# Designing a nanobody against ribose-5-phosphate isomerase A

The surface this nanobody covers on ribose-5-phosphate isomerase A, from the Terrabacteria group, combines strands, a short helical stretch and several loops, mixing hydrophobic and charged side chains. All structures and binding effects described here are computed, and none has been measured.

Target sequence: MELKRVAGEKAAEYIKDGMILGLGTGSTSYHMIKKVGELVQNGMNLKAIATSRSTENLAKELHIPLVEIDEVDRIDLCIDGVDEIDKNFNAIKGGGGALFREKIVANLANEVIWIMDDSKLVDSIGAFPLPIEVLPYGYTQVIKKLETYSLNPKLRRKGDNIYITNNGNYIVDLHIGKPIDIIDVSEKVNGIIGALETGLFINMCKYIIVGTNNGAEVIENKIN

Starting nanobody: QVQLVETGGGLVQAGGSLRLSCVASGGTSNIRRVGWFRQAPGKERDFVAGIVLGWGLTYYQDSVKGRFTISRDNAKNTVYLQMNSLKPEDTAVYYCKAYVLISDTSPDEYEVWGRGTLVTVSS

Backbone model:
Amino acid sequence: MELKRVAGEKAAEYIKDGMILGLGTGSTSYHMIKKVGELVQNGMNLKAIATSRSTENLAKELHIPLVEIDEVDRIDLCIDGVDEIDKNFNAIKGGGGALFREKIVANLANEVIWIMDDSKLVDSIGAFPLPIEVLPYGYTQVIKKLETYSLNPKLRRKGDNIYITNNGNYIVDLHIGKPIDIIDVSEKVNGIIGALETGLFINMCKYIIVGTNNGAEVIENKIN
Amino acid sequence: QVQLVETGGGLVQAGGSLRLSCVASGGTSNIRRVGWFRQAPGKERDFVAGIVLGWGLTYYQDSVKGRFTISRDNAKNTVYLQMNSLKPEDTAVYYCKAYVLISDTSPDEYEVWGRGTLVTVSS
């Protein structure tokens, strides 16, 4: 069952001619981006901003017109995936390492849609480790500080090497466990010099689109 | 560690009703999603209905929508399948399946199946 494809393709139905899009990163976004490529090939007039180098490369392969974030005055719609989401529409993102650019793009967008399969719908977030993007200079001191807060930090690796984001930074994953105390964790992490941004995406979406064994479910965020 | 036991199967006349129960034991707080599946003689095991426990989101195969209802009883650690307006083509062994979180600090899940309960719908 291609639950991610169902969600991604359903989200593409919200794209309108003339939009500037934020294109998410990850396996669910892949399917949405493929559909955007079809829209462009069929004549839809749009421009896109990628949230990662991998999304940029896919968009180029599909001939989706790309612009840089500093070249636009608006983003009409951002479509991206999540790692977990609760009923208050608070999400963890950044398992793929793109959280910082993803957050910048989502924050600038007029509307945000999160896409996912149904395994991402949780009663409380925190089973998925919370990624923190961290400046490489001084990263061991950031980890030590996170340890004093009992946030169970682990440096992300790719094989034997330290994982490096598209911004040239590191990621420290916080293995906190469900439930995360969002306010407490945010205050603690924001107080650490060298911790640049977190994977906490708090109540940012207008809709979520969930791939299920029986098609896509569209759920509106009424909390905003 | 999670175990599932289906009950409530049996013989019923066309147009009748049955309620299946999927009773869970062992680490039940980590169950995220439960699905009902069925396997008719000579057929593949097919999805019937599902529920996402934390959100209460339910979804159904088109052929059973409007006739079957999936629900839960939190106090009994039980997921139900209410089957109304049964047809001979609903005859199958019905299985429940759970997706279970390995721990509170990992997003990884394992799957577990029940043993199945036979439903026979006669003309």
């Amino acid at each position: 069952m291609e639950l991610k494809r169902v969600a991604g393709e359903k989200a593409a139905e919200y794209i309108k001619d003339g939009m500037i899009l934020g294109l998410g990163t990850g396996s669910t976004s892949y399917h949405m981006i493929k559909k955007v490529g079809e829209l462009v090939q069929n004549g839809m007039n749009l421009k896109a901003i990628a949230t990662s180098r991998s999304t940029e490369n896919l968009a180029k392969e599909l001939h989706i017109p790309l612009v840089e974030i500093d070249e636009v005055d608006r983003i009409d719609l951002c479509i991206d995936g999540v790692d977990e989401i609760d009923k208050n529409f608070n999400a963890i993102k950044g398992g793929g390492g793109a959280l910082f650019r993803e957050k910048i793009v989502a924050n600038l967008a007029n509307e945000v849609i999160w896409i996912m399969d149904d395994s991402k719908l949780v009663d409380s977030i925190g089973a998925f480790p919370l990624p923190i993007e961290v400046l490489p200079y001084g990263y061991t001191q950031v980890i030590k500080k996170l340890e004093t807060y009992s946030l169970n930090p682990k440096l992300r690796r790719k094989g034997d090497n330290i994982y490096i984001t598209n911004n040239g930074n590191y990621i420290v994953d916080l293995h906190i466990g469900k439930p995360i105390d969002i306010i407490d964790v945010s205050e603690k992490v924001n107080g650490i010099i060298g911790a640049l941004e977190t994977g906490l995406f708090i109540n940012m979406c207008k809709y979520i689109i969930v791939g299920t064994n029986n098609g896509a479910e569209v759920i509106e965020n009424k909390i905003n | 560690q999670v175990q599932l036991v289906e009950t409530g199967g049996g013989l019923v006349q066309a147009g009748g009703s049955l309620r299946l129960s999927c009773v869970a034991s062992g680490g039940t707080s980590n169950i995220r999603r439960v699905g009902w599946f069925r396997q008719a003689p000579g057929k593949e095991r097919d999805f019937v209905a599902g529920i996402v426990l934390g959100w209460g989101l339910t979804y159904y195969q088109d052929s059973v929508k409007g006739r079957f209802t999936i629900s839960r009883d939190n106090a009994k650690n039980t997921v139900y399948l209410q089957m109304n307006s049964l047809k001979p083509e609903d005859t199958a062994v019905y299985y429940c399946k759970a997706y279970v979180l390995i721990s509170d600090t990992s997003p990884d899940e394992y799957e577990v199946w029940g043993r199945g309960t036979l439903v026979t719908v006669s003309s």

Residues are numbered sequentially along each chain, without an antibody numbering scheme. Each candidate is built from and compared with the reference, meaning the best design so far.

1. What happens with R32E in CDR1 and L101A in CDR3? The pair is expected to help, and becomes the reference. Arg32 lay against the target's Val122, whereas Glu32 forms a salt bridge with the target's Lys178. That lysine loses its contact with the binder's Leu101 and its salt bridge to the binder's Asp104. An acid at 32 plausibly suits the nearby positive charge, though neither swap is tested alone.

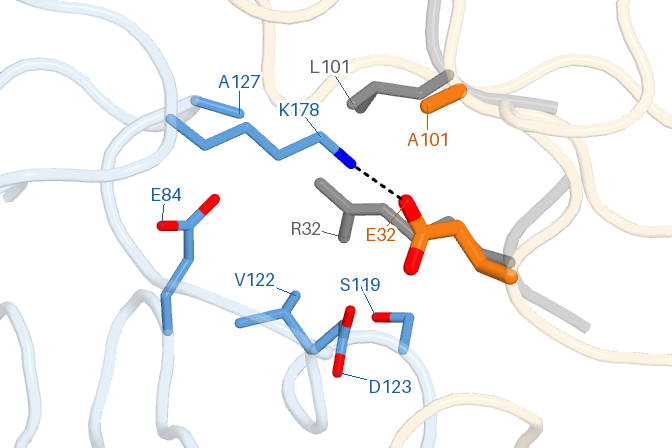
R32E and L101A near the target's Val122 and Lys178, with old side chains gray, new ones orange and target residues blue. These views use one predicted model apiece and draw its polar contacts as dashes; the text goes by what most predictions agree on, which may be fewer bonds.

2. How does G54R in CDR2 fare alongside D104E in CDR3? This candidate is expected to hurt binding badly. Gly54 only grazed the target's Lys87 and Asp123, while Asp104 made a backbone hydrogen bond with the target's Lys178. No reliable binding arrangement emerges for the variant. Arginine may be too bulky at 54, but the swaps cannot be separated.

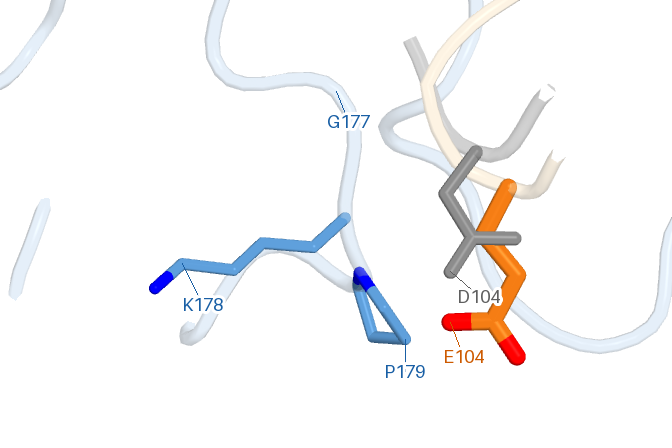
D104E beside the target's Gly177, Lys178 and Pro179.

3. What follows from P107F and E109S, both in CDR3? Together they are expected to hurt greatly. Phe107 meets the target's Phe128 as proline did, and Ser109 loses glutamate's faint touch on the target's Ser119. Hydrogen bonds also vanish between the binder's Ser106 and the target's Ala127, and between the binder's Asp62 and the target's Asn214. Proline's rigid ring may have held the loop in shape.

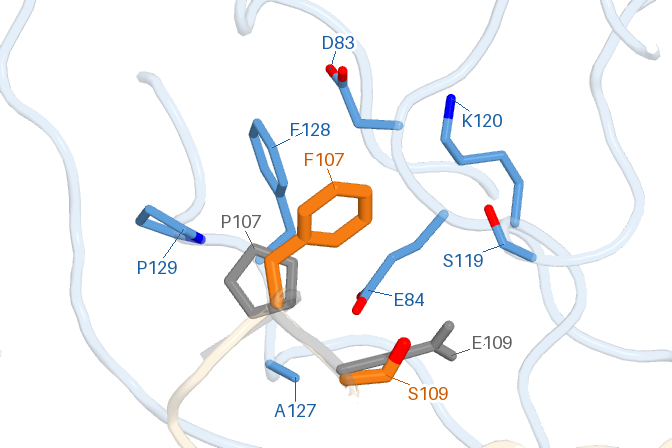
P107F and E109S with the target's Ser119, Ala127 and Phe128.

4. Suppose prolines enter CDR2 and CDR3 through G54P, Y59P and S103P? The combination is expected to hurt. Pro54 gains contact with the target's Val122 and Asp123, but Pro103 no longer brushes its Ala127. Pro59 still meets the target's Thr212, without tyrosine's hydrogen bond to Asp118. The binder's Glu32 and Asp104 also lose their bonds to the target's Lys178, suggesting that the backbone constraints disturb the wider fit.

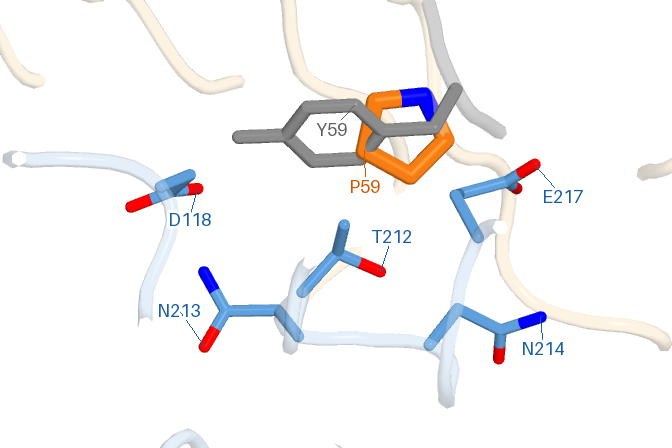
Y59P among the target's Asp118, Thr212 and Asn214.

5. What does T105S in CDR3 do alone? It is expected to make little difference, so the reference stays. Threonine rested against the target's Gly177, while serine, a methyl group smaller, only skims Gly177 and Ala127. That methyl appears dispensable.

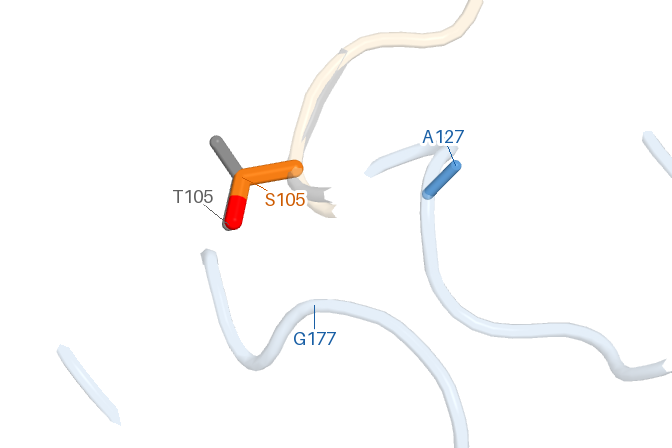
T105S next to the target's Ala127 and Gly177.

6. And G54S in CDR2? This swap is expected to help, and is carried forward. Where glycine made only glancing contact, serine nestles against the target's Val122 and Asp123 and hydrogen-bonds to the backbone of its Leu121. Ser54's own backbone bonds to the target's Lys87. A small hydroxyl-bearing side chain seems to fill the gap while supplying a polar partner.

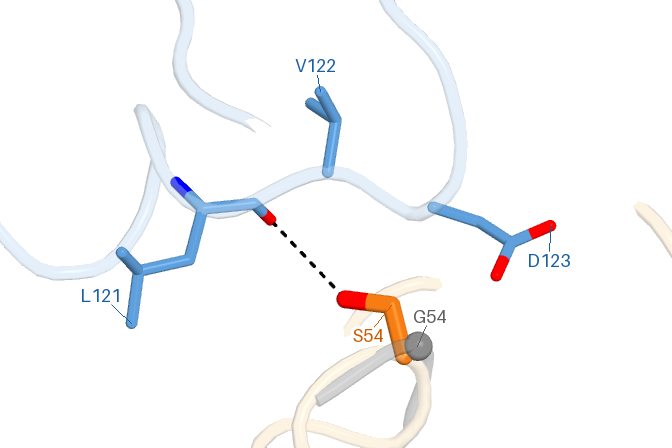
G54S beside the target's Leu121, Val122 and Asp123.

7. How does T105S fare with Ser54 present? Again the expected effect is negligible, and the swap is not kept. Contact with the target's Gly177 lightens as before, apparently regardless of the change in CDR2.

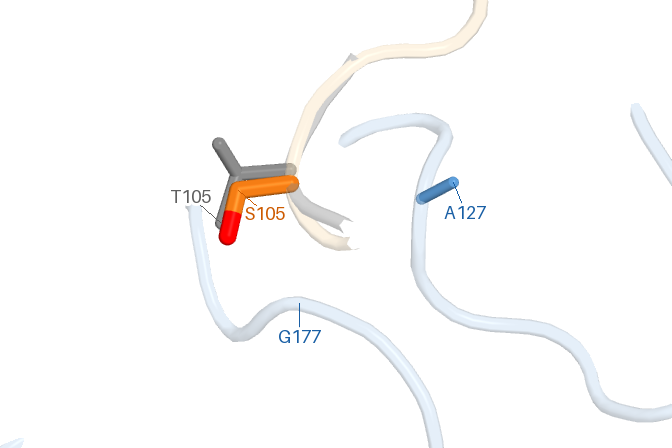
T105S with the target's Ala127 and Gly177.

8. What comes of L57V in CDR2 with S106G and P107E in CDR3? They are expected to hurt severely. In the reference, Leu57 lies against the target's Glu217 and Ile219, Ser106 bonds backbone to backbone with its Ala127, and Pro107 meets its Phe128. The variant cannot be placed with confidence. A looser loop and a charge beside an aromatic ring are possible causes.

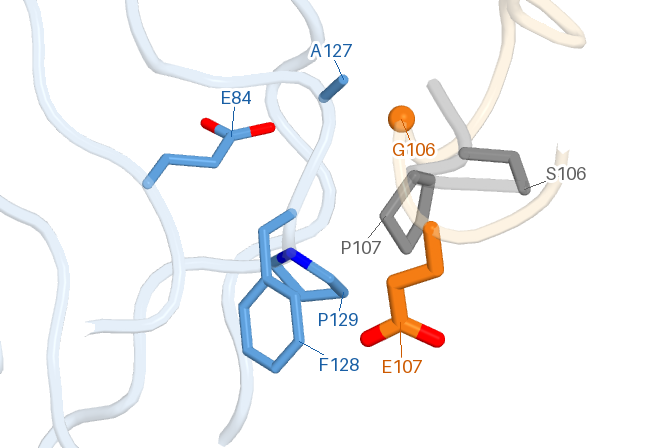
S106G and P107E laid onto the reference's pose, near the target's Ala127 and Phe128.

9. What if R33L, W55D and D104L change all three CDRs? The set is expected to hurt heavily. Arg33 formed a salt bridge with the target's Asp118, and Asp104 lay along its Lys178. Trp55 sat among the target's Ile85, Phe89, Leu121, Ile208 and Ile219, hydrogen-bonding to the Val122 backbone. No dependable complex is predicted. Aspartate should suit that hydrophobic pocket poorly, although the blame cannot be apportioned.

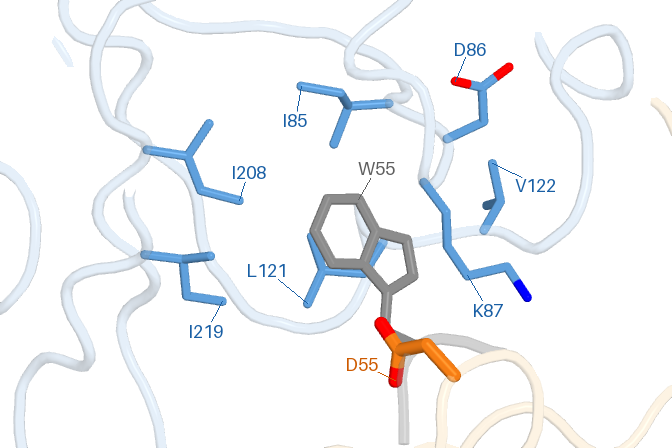
W55D laid onto the reference's pose, among the target's Ile85, Leu121, Ile208 and Ile219.

10. Where does E32Q plus T105S lead? Expected binding stays about level, and the reference stands. Gln32 only brushes the target's Lys178, giving up the salt bridge, and Ser105 behaves as before. The framework's Phe47 gains contact with the target's Asn214. The bridge thus looks nonessential, which cautions against crediting it alone for the first candidate's gain.

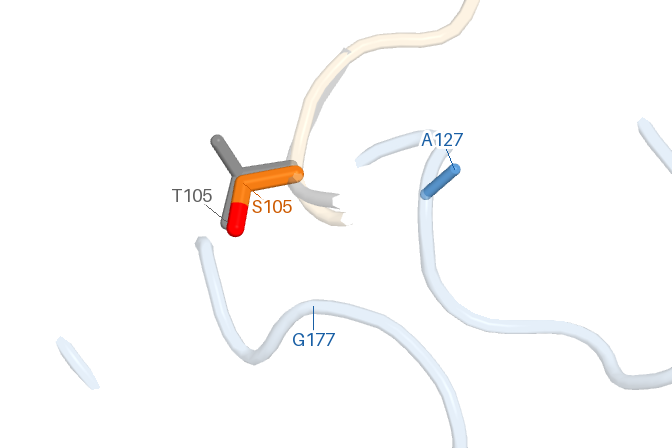
T105S near the target's Ala127 and Gly177.

11. How about R33L with P107L? This pairing is expected to hurt a great deal. It removes the charge facing the target's Asp118 and the proline against its Phe128, and leaves the binding position uncertain. Every candidate replacing either residue has fared much worse, though always with other swaps present.

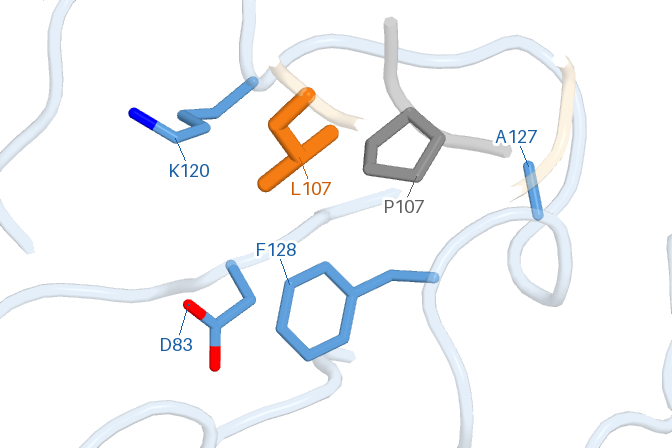
P107L near the target's Ala127 and Phe128.

12. What is the effect of D104Y? It is expected neither to help nor to hurt appreciably, and is set aside. Tyrosine keeps the backbone hydrogen bond with the target's Lys178 and adds contact with its Gly177. Since that bond needs no particular side chain, the position may tolerate quite different residues.

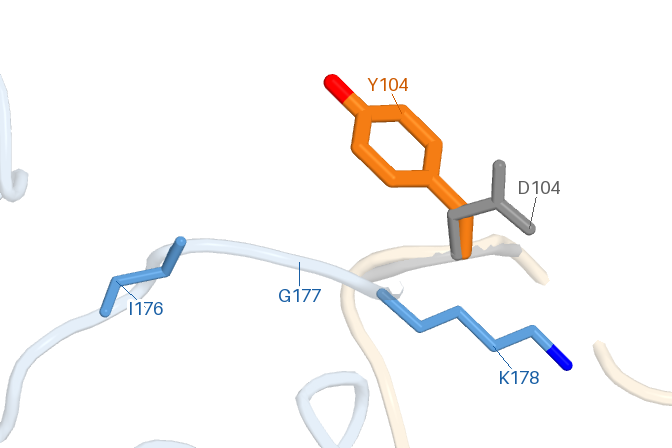
D104Y beside the target's Ile176, Gly177 and Lys178.

13. What results from S54G and L57Q in CDR2 with Y99A in CDR3? These swaps are expected to hurt substantially. Gly54 keeps the backbone bond to the target's Lys87 but gives up serine's hold on Leu121, Val122 and Asp123. Gln57 retains contact with the target's Ile219 but not Glu217, and Ala99 loses a slight touch on its Asn213. The binder's Tyr59 also stops bonding to the target's Asp118. Undoing G54S probably explains part of the loss.

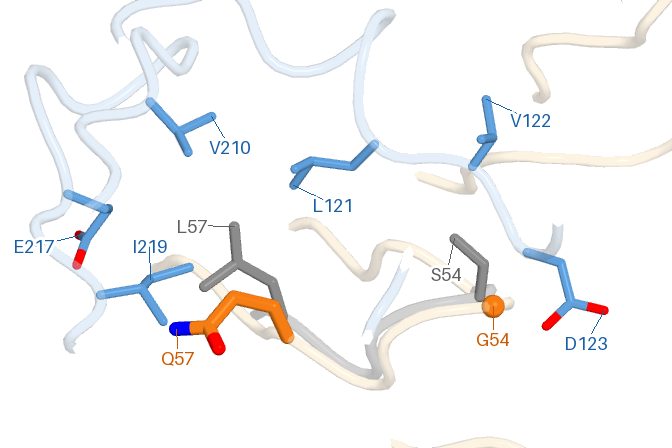
S54G and L57Q with the target's Leu121, Val122, Glu217 and Ile219.

14. What do T58I and Y59I in CDR2 do together with T105S? They are expected to help, and all are kept. Ile59 gives up tyrosine's hydrogen bond to the target's Asp118, still meets its Thr212, and adds contact with Asn214 and Glu217. The binder's Leu57 leaves the target's Ile219. Position 58 has no lasting contact either way, and T105S alone was neutral. A closer fit of branched Ile59 is therefore a likely explanation, though an indirect effect of Ile58 remains possible.

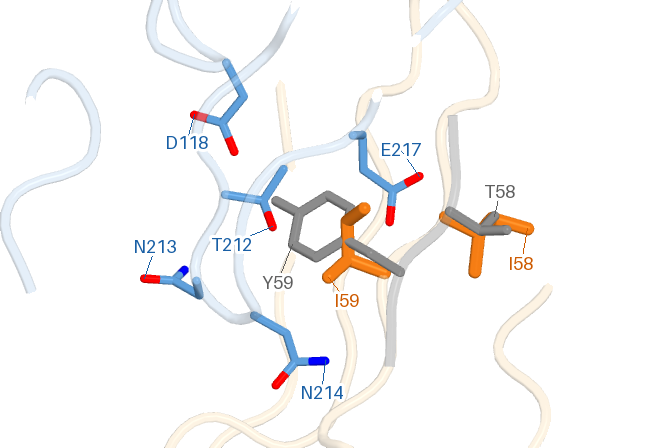
T58I and Y59I near the target's Asp118, Thr212, Asn214 and Glu217.

The best design carries R32E, G54S, T58I, Y59I, L101A and T105S. It is predicted to bind far better than the start, with a confidently modelled interface.

Final nanobody: QVQLVETGGGLVQAGGSLRLSCVASGGTSNIERVGWFRQAPGKERDFVAGIVLSWGLIIYQDSVKGRFTISRDNAKNTVYLQMNSLKPEDTAVYYCKAYVAISDSSPDEYEVWGRGTLVTVSS

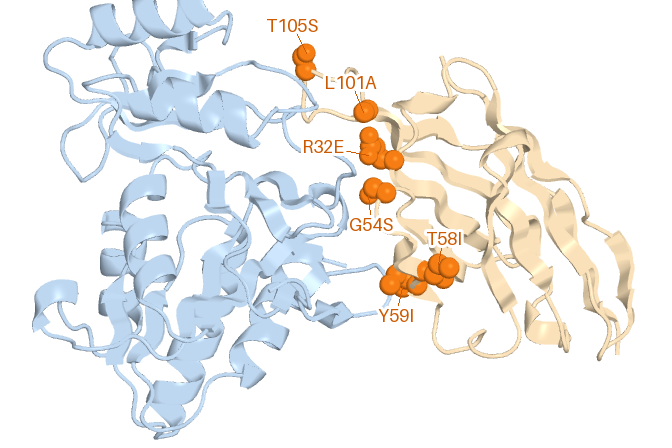
The final complex, with the target pale blue, the binder pale orange and side chains that differ from the start as orange spheres.

The predictions favor a binder centered on CDR2: a large aromatic, Trp55, in the target's hydrophobic pocket, a small polar Ser54 against its Leu121 backbone, and aliphatic side chains at 57 and 59 near its Glu217. Of these, only Ser54's benefit is isolated. Around that core they favor a positive Arg33 opposite the target's Asp118, framework hydrogen bonds from Tyr60 and Asp62 to its Asn214, and a rigid Pro107 against its Phe128. CDR3's backbone should stay paired with the target's Ala127 and Lys178, while binder positions 32, 104 and 105 allow some variation.

On the evidence of combined swaps, the predictions disfavor an acid at binder position 55, arginine at 54, several new prolines at once, shorter or polar residues at 57, and replacement of Arg33 or Pro107.